# Minibinder design against an Oscillospiraceae transcriptional repressor

Target, a transcriptional repressor from Oscillospiraceae: MKQQRNTRQRQLVLDVVRGRRDHPTAEQIYQSVREQDAHVSRGTVYRNLNLLCDNREIYRVVMSNSDRFDLRTDPHYHMHCLVCDSVVDVPYTYDRAYDETLEQETGYRVLCHHMVVEGVCPDCQRSETGSVQ

Starting binder: RRKKEDSDQLWQIAAQVPDEEDDEELIDRVERQLEALIDRVGRDGNEEALAIGVQALAEFRAERAARRARRQ

Structure prediction before any mutation:
């Protein structure tokens, strides 16, 4: 009974994350989960997010503000607009050659690296200069 | 700026009480931590974190009351 409920709640959290591509925060995930099950607490949502990240079923994107959650678990890069707070995947391939260079230079075994590029998205740039294109 | 620390702390505090927890000393301690965070956030002027924290405390108290009702 308790294990079946925990599995259902974990699956609900996973489904919410997997249904989105906008890199939601824990608060956004919590609000979506509550729309389907009003009894789920913030604590339950966050514990399940941690479990799913630990199991590599989702990925936590470490951000300068609130962390985000991502259905993709392969190494890849993100862009963060500091004006509208949006987060998108960078369209370029993960650079494994950088990891290999670091191994040669430092002697570490490099497992992966992460990058979040901070900037201003095209839509926010247009709003700043809306009188001229 | 304290926006990231406050939000992360809120979620970390909320995760300390498992579902179906009966340890009233733990639950009391967590509620006090939420109250302290809200007080600090209010002093710092972080309006977004304050609104979320006040809502989270209200939800925590409601769940605490529901746990007590289920034990009867």
């Amino acid at each position: 009974m308790k294990q079946q409920r925990n599995t259902r709640q974990r699956q609900l959290v996973l489904d919410v994350v997997r249904g989105r591509r906008d890199h939601p925060t824990a608060e956004q995930i919590y609000q979506s989960v509550r729309e389907q099950d009003a009894h789920v607490s913030r604590g339950t949502v966050y514990r399940n997010l941690n479990l799913l990240c630990d199991n590599r079923e989702i990925y936590r994107v470490v951000m300068s503000n609130s962390d985000r959650f991502d259905l993709r678990t392969d190494p890849h890069y993100h862009m963060h607009c500091l004006v509208c707070d949006s987060v998108v995947d960078v369209p370029y391939t993960y650079d494994r050659a950088y990891d290999e260079t670091l191994e040669q230079e430092t002697g570490y075994r490099v497992l992966c690296h992460h990058m979040v590029v901070e900037g201003v998205c095209p839509d926010c740039q247009r709003s700043e200069t809306g009188s001229v294109q | 700026r304290r926006k990231k620390e406050d939000s992360d702390q809120l979620w970390q505090i909320a995760a300390q009480v498992p579902d179906e927890e009966d340890d009233e000393e733990l639950i009391d301690r967590v509620e006090r931590q939420l109250e302290a965070l809200i007080d600090r956030v209010g002093r710092d002027g972080n309006e977004e974190a304050l609104a979320i924290g006040v809502q989270a405390l209200a939800e925590f108290r409601a769940e605490r009351a529901a746990r007590r009702a289920r034990r009867q």

The binding outcomes here come from scoring the interfaces of predicted structures, and nothing is measured.

## Trial 1: V17Q/D19H/E59M

Changing the binder by V17Q/D19H/E59M is predicted to weaken binding greatly, and the parent sequence stays. The variant has no reliable placement on the target. In the parent sequence, the backbone of loop residue V17 hydrogen-bonds to target R47, while D19 pairs with that arginine and bonds to target T44. On helix 3, E59 engages target Y30 and R42. Removing two acids that face arginines is a plausible cause, though no change is tested alone.

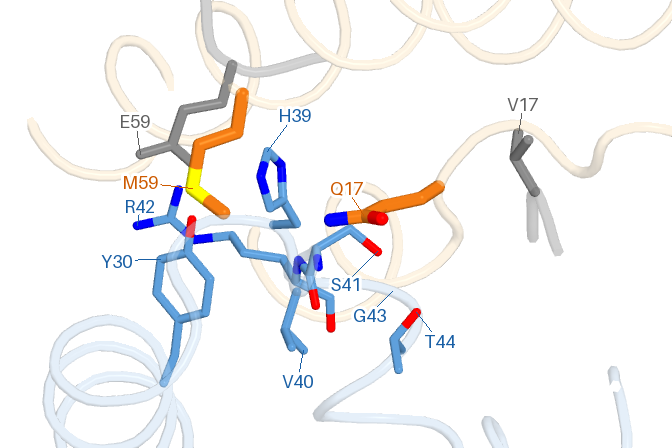
E59M and V17Q near target Y30, R42 and T44, with old side chains gray, new ones orange and target residues blue. Dashes in these pictures mark polar contacts in a single prediction; the discussion ignores those that don't recur across predictions.

## Trial 2: D19W/E59I

D19W/E59I also ranks far worse and is discarded. No dependable complex emerges. The same two acids are replaced, this time with V17 intact, and neither tryptophan nor isoleucine can form a salt bridge to target R47 or R42.

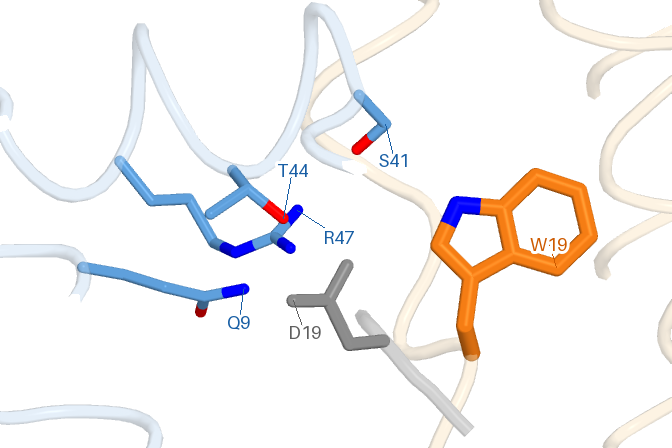
D19W laid onto the parent pose beside target T44 and R47.

## Trial 3: K4R/W11F

K4R/W11F brings a large predicted gain and becomes the parent sequence. Binder R4, in the N-terminal loop, keeps the lysine's salt bridge to target D67 but gives up its contacts with target M63, S64 and N65. On helix 1, F11 rests against the same target residues as the tryptophan: A26, E27, Y30, R42 and Y46. The smaller ring may fit this pocket better, but the contacts do not explain the gain or assign it to either change.

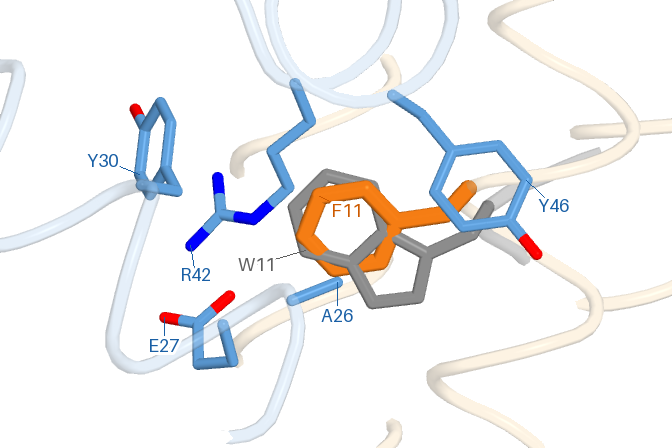
W11F among target A26, E27, Y30, R42 and Y46.

## Trial 4: Q55E

Q55E is expected to enhance affinity and is carried forward. On binder helix 3, a hydrogen bond to target R42 becomes a salt bridge, placing a second acid on that arginine alongside E59. The added attraction appears to outweigh the nearby negative charge of target E27 and the loss of packing between binder E63 and target S41.

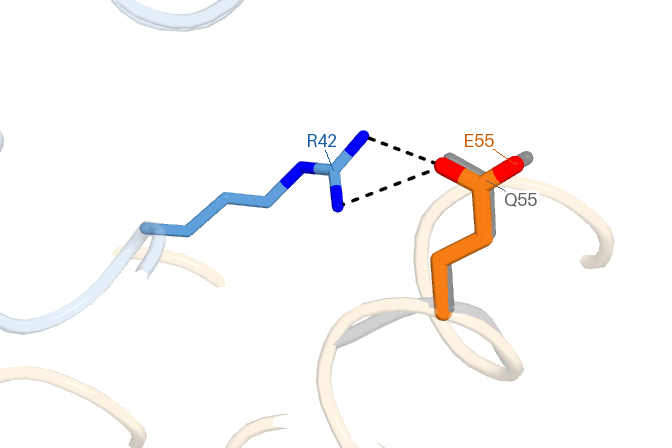
Q55E beside target R42.

## Trial 5: D8E/E59R

With D8E/E59R, the predicted loss is large, so the parent sequence stands. On binder helix 1, E8 hydrogen-bonds to target Y46 and S66 but loses the aspartate's bond to the backbone of target D67. Binder R59 still bonds to target Y30, yet forfeits the salt bridge to R42 and brings positive charge close to target R34. The charge reversal is the likelier cause, although D8E may contribute.

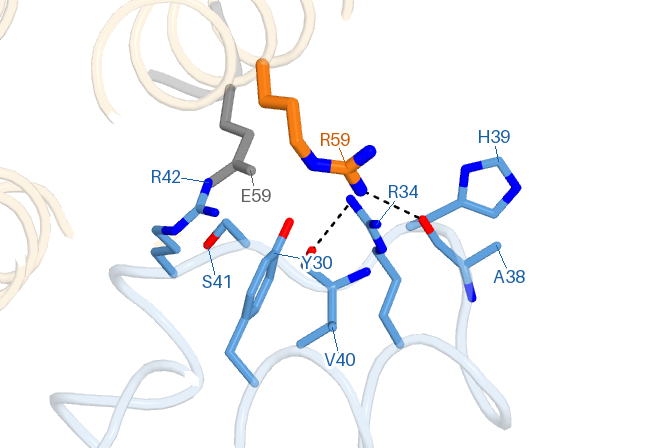
E59R near target Y30, R34, A38 and R42.

## Trial 6: I52D

I52D is predicted to weaken binding and is dropped. The isoleucine on binder helix 3 lies against target E27 and R42, whereas aspartate only grazes R42. The binder shifts, breaking the salt bridge from its R4 to target D67. An acid near R42 is therefore not always helpful: this position seems to need nonpolar bulk.

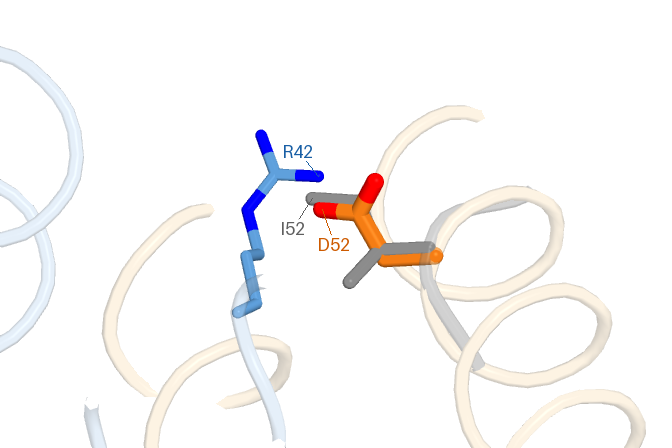
I52D near target R42, with the old binder laid onto the new pose.

## Trial 7: F11N/E59T/E63L

F11N/E59T/E63L ranks far worse than the parent sequence, which is retained. The variant's position on the target is uncertain. Asparagine removes the ring from the pocket lined by target Y30 and Y46, threonine cannot replace E59's salt bridge to target R42, and leucine cannot make E63's hydrogen bond to target S41. Any of these could matter.

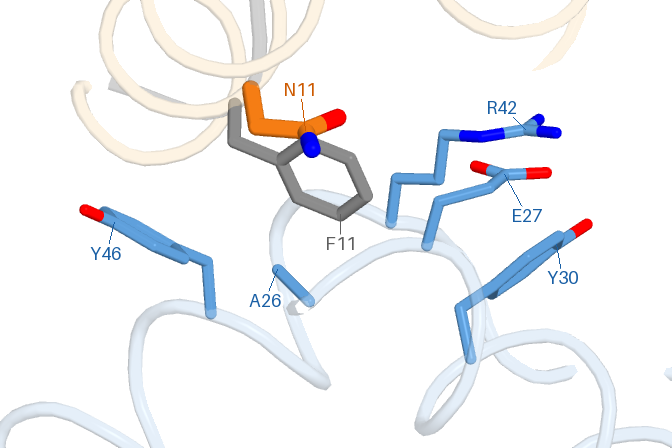
F11N laid onto the parent pose among target A26, E27, Y30, R42 and Y46.

## Trial 8: R4Y/F11L/A15E

R4Y/F11L/A15E is expected to reduce affinity sharply and is not kept. No trustworthy binding mode is found. The binder loses the charge that pairs with target D67 and the aromatic ring at position 11. It also gains a longer, charged side chain on helix 1, where A15 sits against target Y46. These effects cannot be separated.

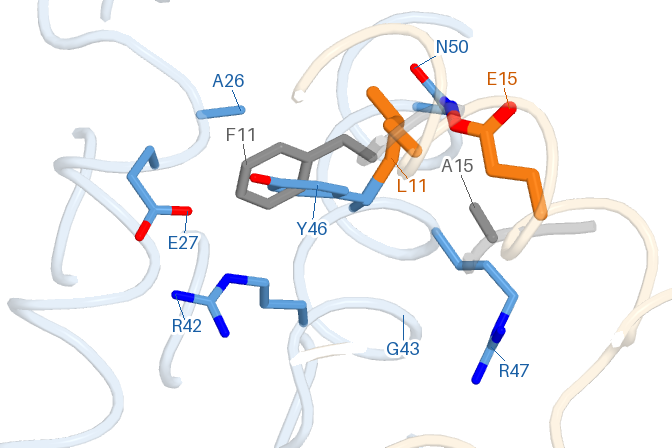
F11L and A15E near target A26, R42, Y46 and R47.

## Trial 9: R1L

R1L leaves predicted binding essentially unchanged, and the parent sequence keeps its arginine. The binder's first residue only brushes target S64 and N65, and leucine likewise skims S64. This loop end appears to contribute little.

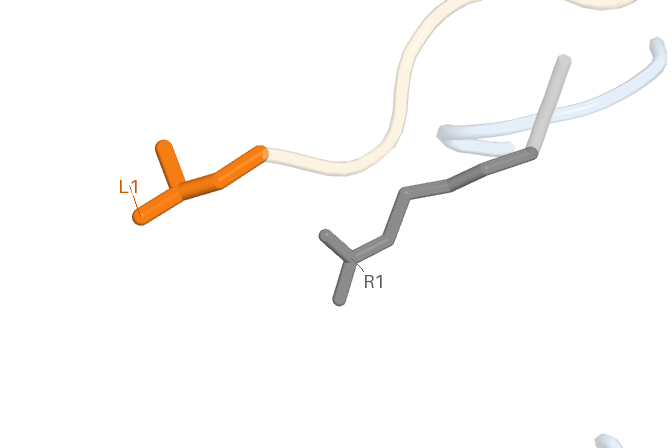
R1L, with no target residue close enough to be drawn.

## Trial 10: R1H/F11M/A15D

R1H/F11M/A15D gives a large predicted loss and is set aside. The variant does not settle into a credible complex. Since binder position 1 tolerates leucine, suspicion falls on helix 1, where flexible methionine replaces the ring in the target's pocket and aspartate puts a charge where alanine meets target Y46.

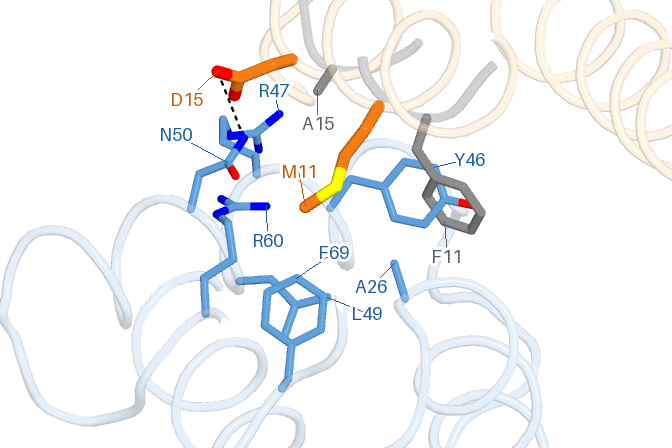
F11M and A15D near target A26, Y46, R47 and N50.

## Trial 11: Q12P/I52L/E59K

Q12P/I52L/E59K is predicted to weaken binding severely, leaving the parent sequence in place. Its docking is too uncertain to interpret. Proline may distort binder helix 1 where Q12 touches target Y46, leucine reshapes the contact with target E27 and R42, and lysine reverses a charge facing R42. Even a conservative change like I52L cannot be judged in this company.

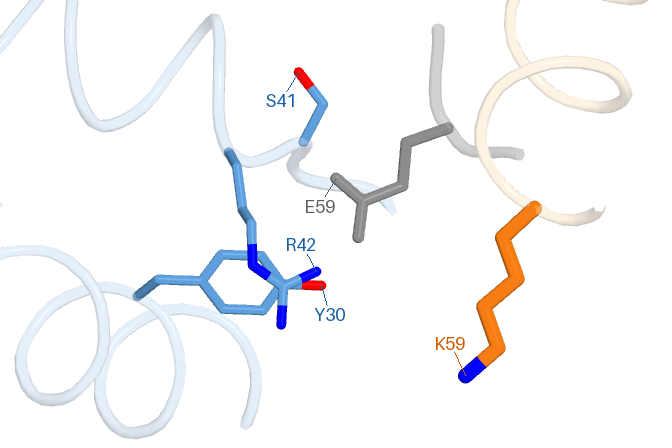
E59K laid onto the parent pose beside target Y30, S41 and R42.

## Trial 12: D19Q/A56E

D19Q/A56E ranks far worse and is abandoned. Neutral Q19 in the binder loop trades the aspartate's links to target T44 and R47 for a hydrogen bond to target N6. On binder helix 3, E56 leans on target R42 without forming a salt bridge. Lost charge at 19 would fit trials 1 and 2, but crowding at 56 is also possible.

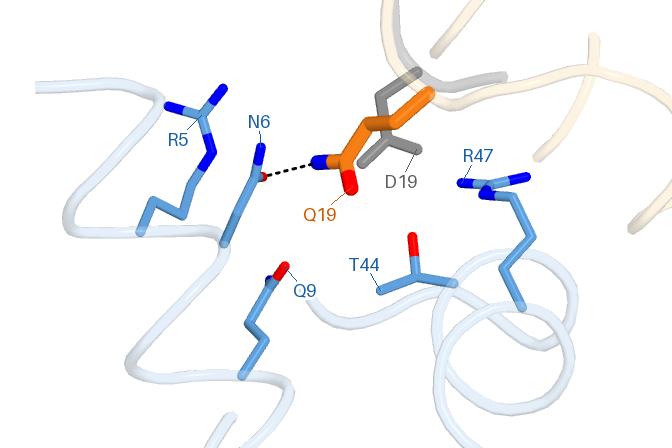
D19Q near target R5, N6, T44 and R47.

## Trial 13: E5S/P18S/D19E

E5S/P18S/D19E is predicted to strengthen binding and becomes the parent sequence. All three changes lie in binder loops. Where E5 hardly reaches the target, S5 hydrogen-bonds to target S66, while binder D8 loses its bond to that serine. S18 makes closer contact with target R47 than proline does. E19 keeps its charge and the bond to target T44, but not the R47 salt bridge, so that particular pairing seems dispensable. The gain belongs to the set as a whole.

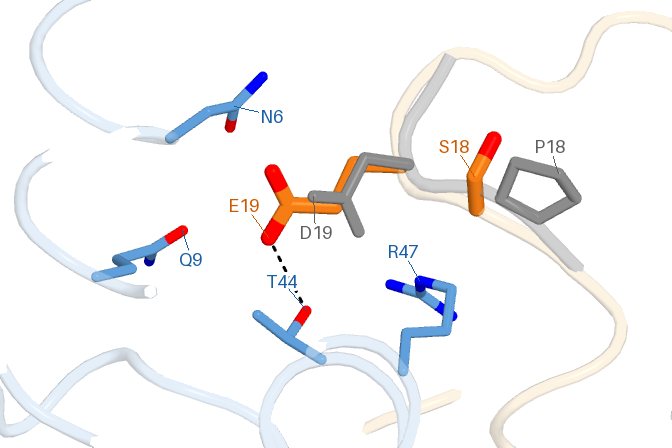
D19E and P18S near target N6, Q9, T44 and R47.

## Trial 14: S7I/L50Y/A56T

S7I/L50Y/A56T yields a predicted gain and is adopted. On binder helix 1, I7 gives up the serine's faint contacts with target E27 and S66. On helix 3, position 50 makes no consistent target contact before or after, and T56, like alanine, just reaches target R42. The contacts do not account for the improvement, which might arise within the binder's own fold.

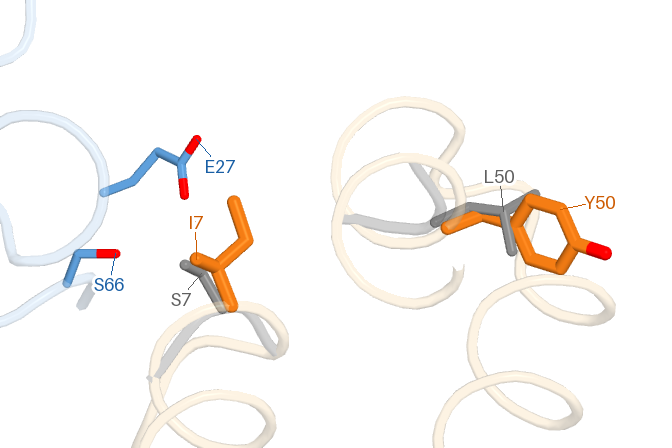
S7I and L50Y, with target E27 and S66.

## Trial 15: S5Q/A14M/T56V

S5Q/A14M/T56V is expected to reduce affinity substantially, so the parent sequence holds. Binder Q5 exchanges the bond to target S66 for backbone bonds with target S64 and N65. On helix 1, M14 presses against target R42 and G43, while V56 remains peripheral. Binder S18 loses its contact with target R47. The methionine may wedge the helices apart, though its effect is not isolated.

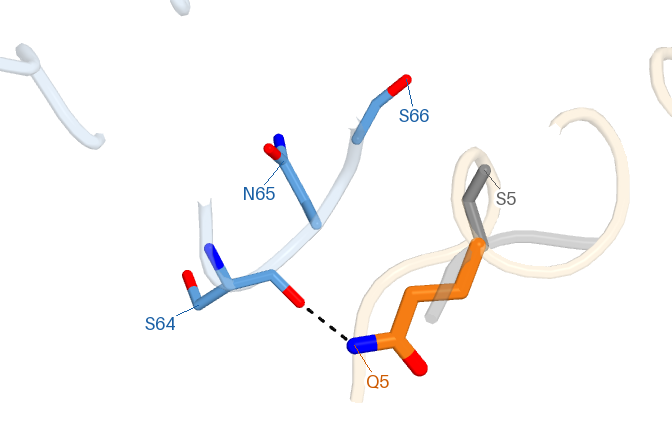
S5Q beside target S64, N65 and S66.

## Trial 16: F11Y/Q12R/A15I

F11Y/Q12R/A15I ranks far worse and is not carried forward. Binder Y11 leaves target E27, Y30 and R42 to touch F69 and hydrogen-bond to R60. Binder R12 pairs with target D67, and I15 spreads across target Y46, R47 and N50. Meanwhile, binder S18, E19 and E59 lose links to target R47, T44 and Y30, respectively. The new contacts seem to come at the expense of better ones.

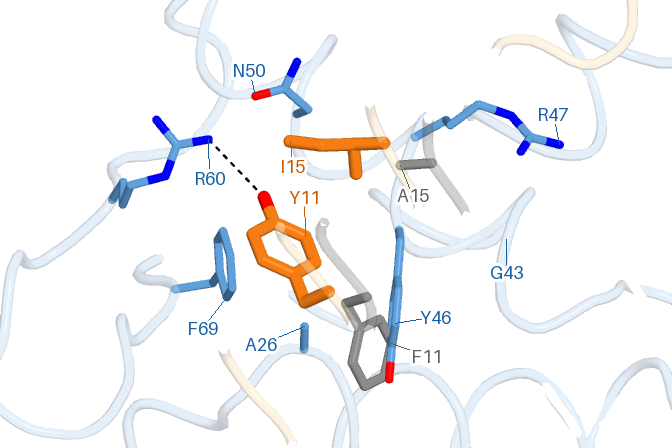
F11Y and A15I near target Y46, R47, R60 and F69.

## Trial 17: A15M

A15M alone causes a large predicted loss, and alanine is retained. The methionine touches target Y46 and R47, but binder S18 loses its contact with R47, and E19 its bond to target T44. Both losses also occur in trial 16, suggesting that bulk at position 15 displaces the loop after helix 1. The need for a small residue here would also fit trials 8 and 10.

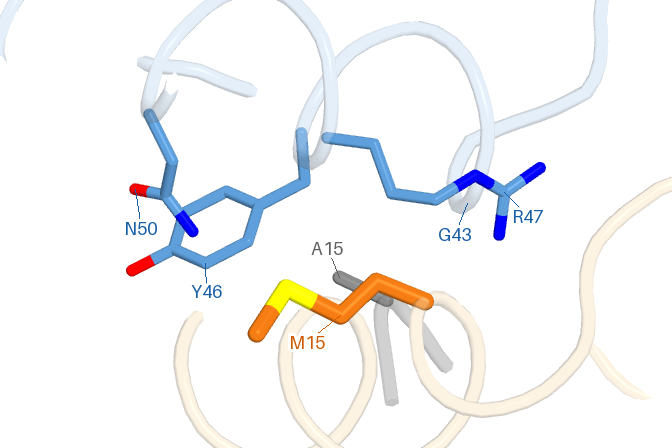
A15M near target G43, Y46, R47 and N50.

## Trial 18: E55R/E59K

E55R/E59K is predicted to weaken binding greatly, and the parent sequence is kept. Both helix 3 salt bridges to target R42 disappear: R55 has no lasting target contact, and K59 only skims target S41. The binder shifts, and its S5 and D8 lose their hold on target S66. Repulsion from R42 is the likely explanation.

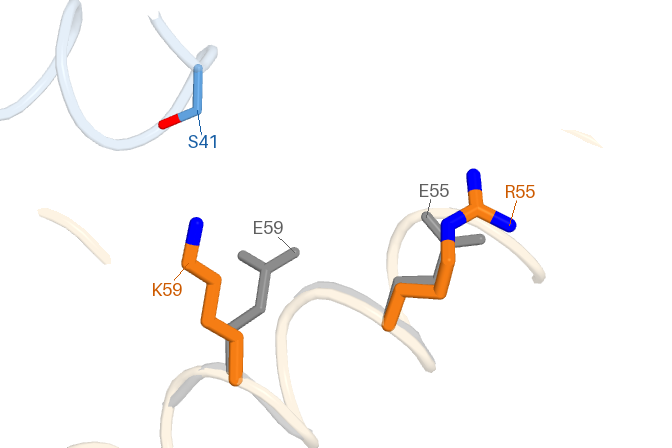
E59K and E55R near target S41, with the old binder laid onto the new pose.

## The best design and what the target favors

The best design comes from trial 14 and combines K4R/E5S/S7I/W11F/P18S/D19E/L50Y/Q55E/A56T. It ranks far better than the start, with a confidently predicted interface.

Final binder: RRKRSDIDQLFQIAAQVSEEEDDEELIDRVERQLEALIDRVGRDGNEEAYAIGVETLAEFRAERAARRARRQ

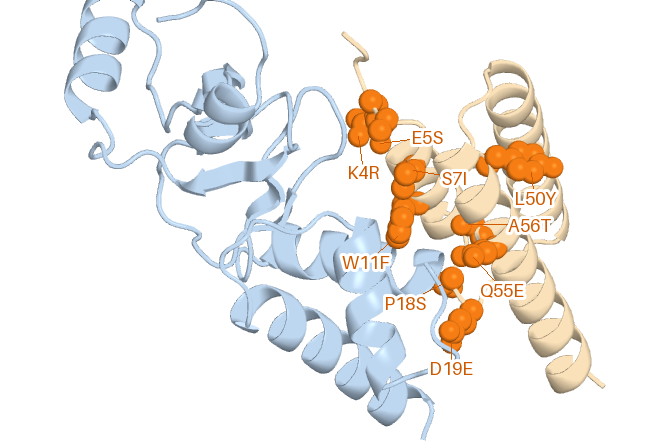
The final complex, with the target pale blue, the binder pale orange and side chains that differ from the start as orange spheres.

On binder helix 1, the predictions favor phenylalanine at 11, in the pocket formed by target A26, E27, Y30, R42 and Y46, and a small alanine at 15 against target Y46. On helix 3, they favor acids at 55 and 59 around target R42, with nonpolar I52 alongside. Binder E63 adds hydrogen bonds to target S41 and T44.

The loops supply polar contacts. Binder R4 pairs with target D67, S5 bonds to target S66, and V17 and S18 meet target R47. Position 19 appears to suit an acid, and in the final model E19 reaches target T44 and R5.

The predictions disfavor bulk at 15, aspartate at 52 and positive charge facing target R42. Variants that remove the acid at 19 or 59, or replace F11, all rank far worse, though each carries other changes too. New contacts offer little when they displace these core interactions.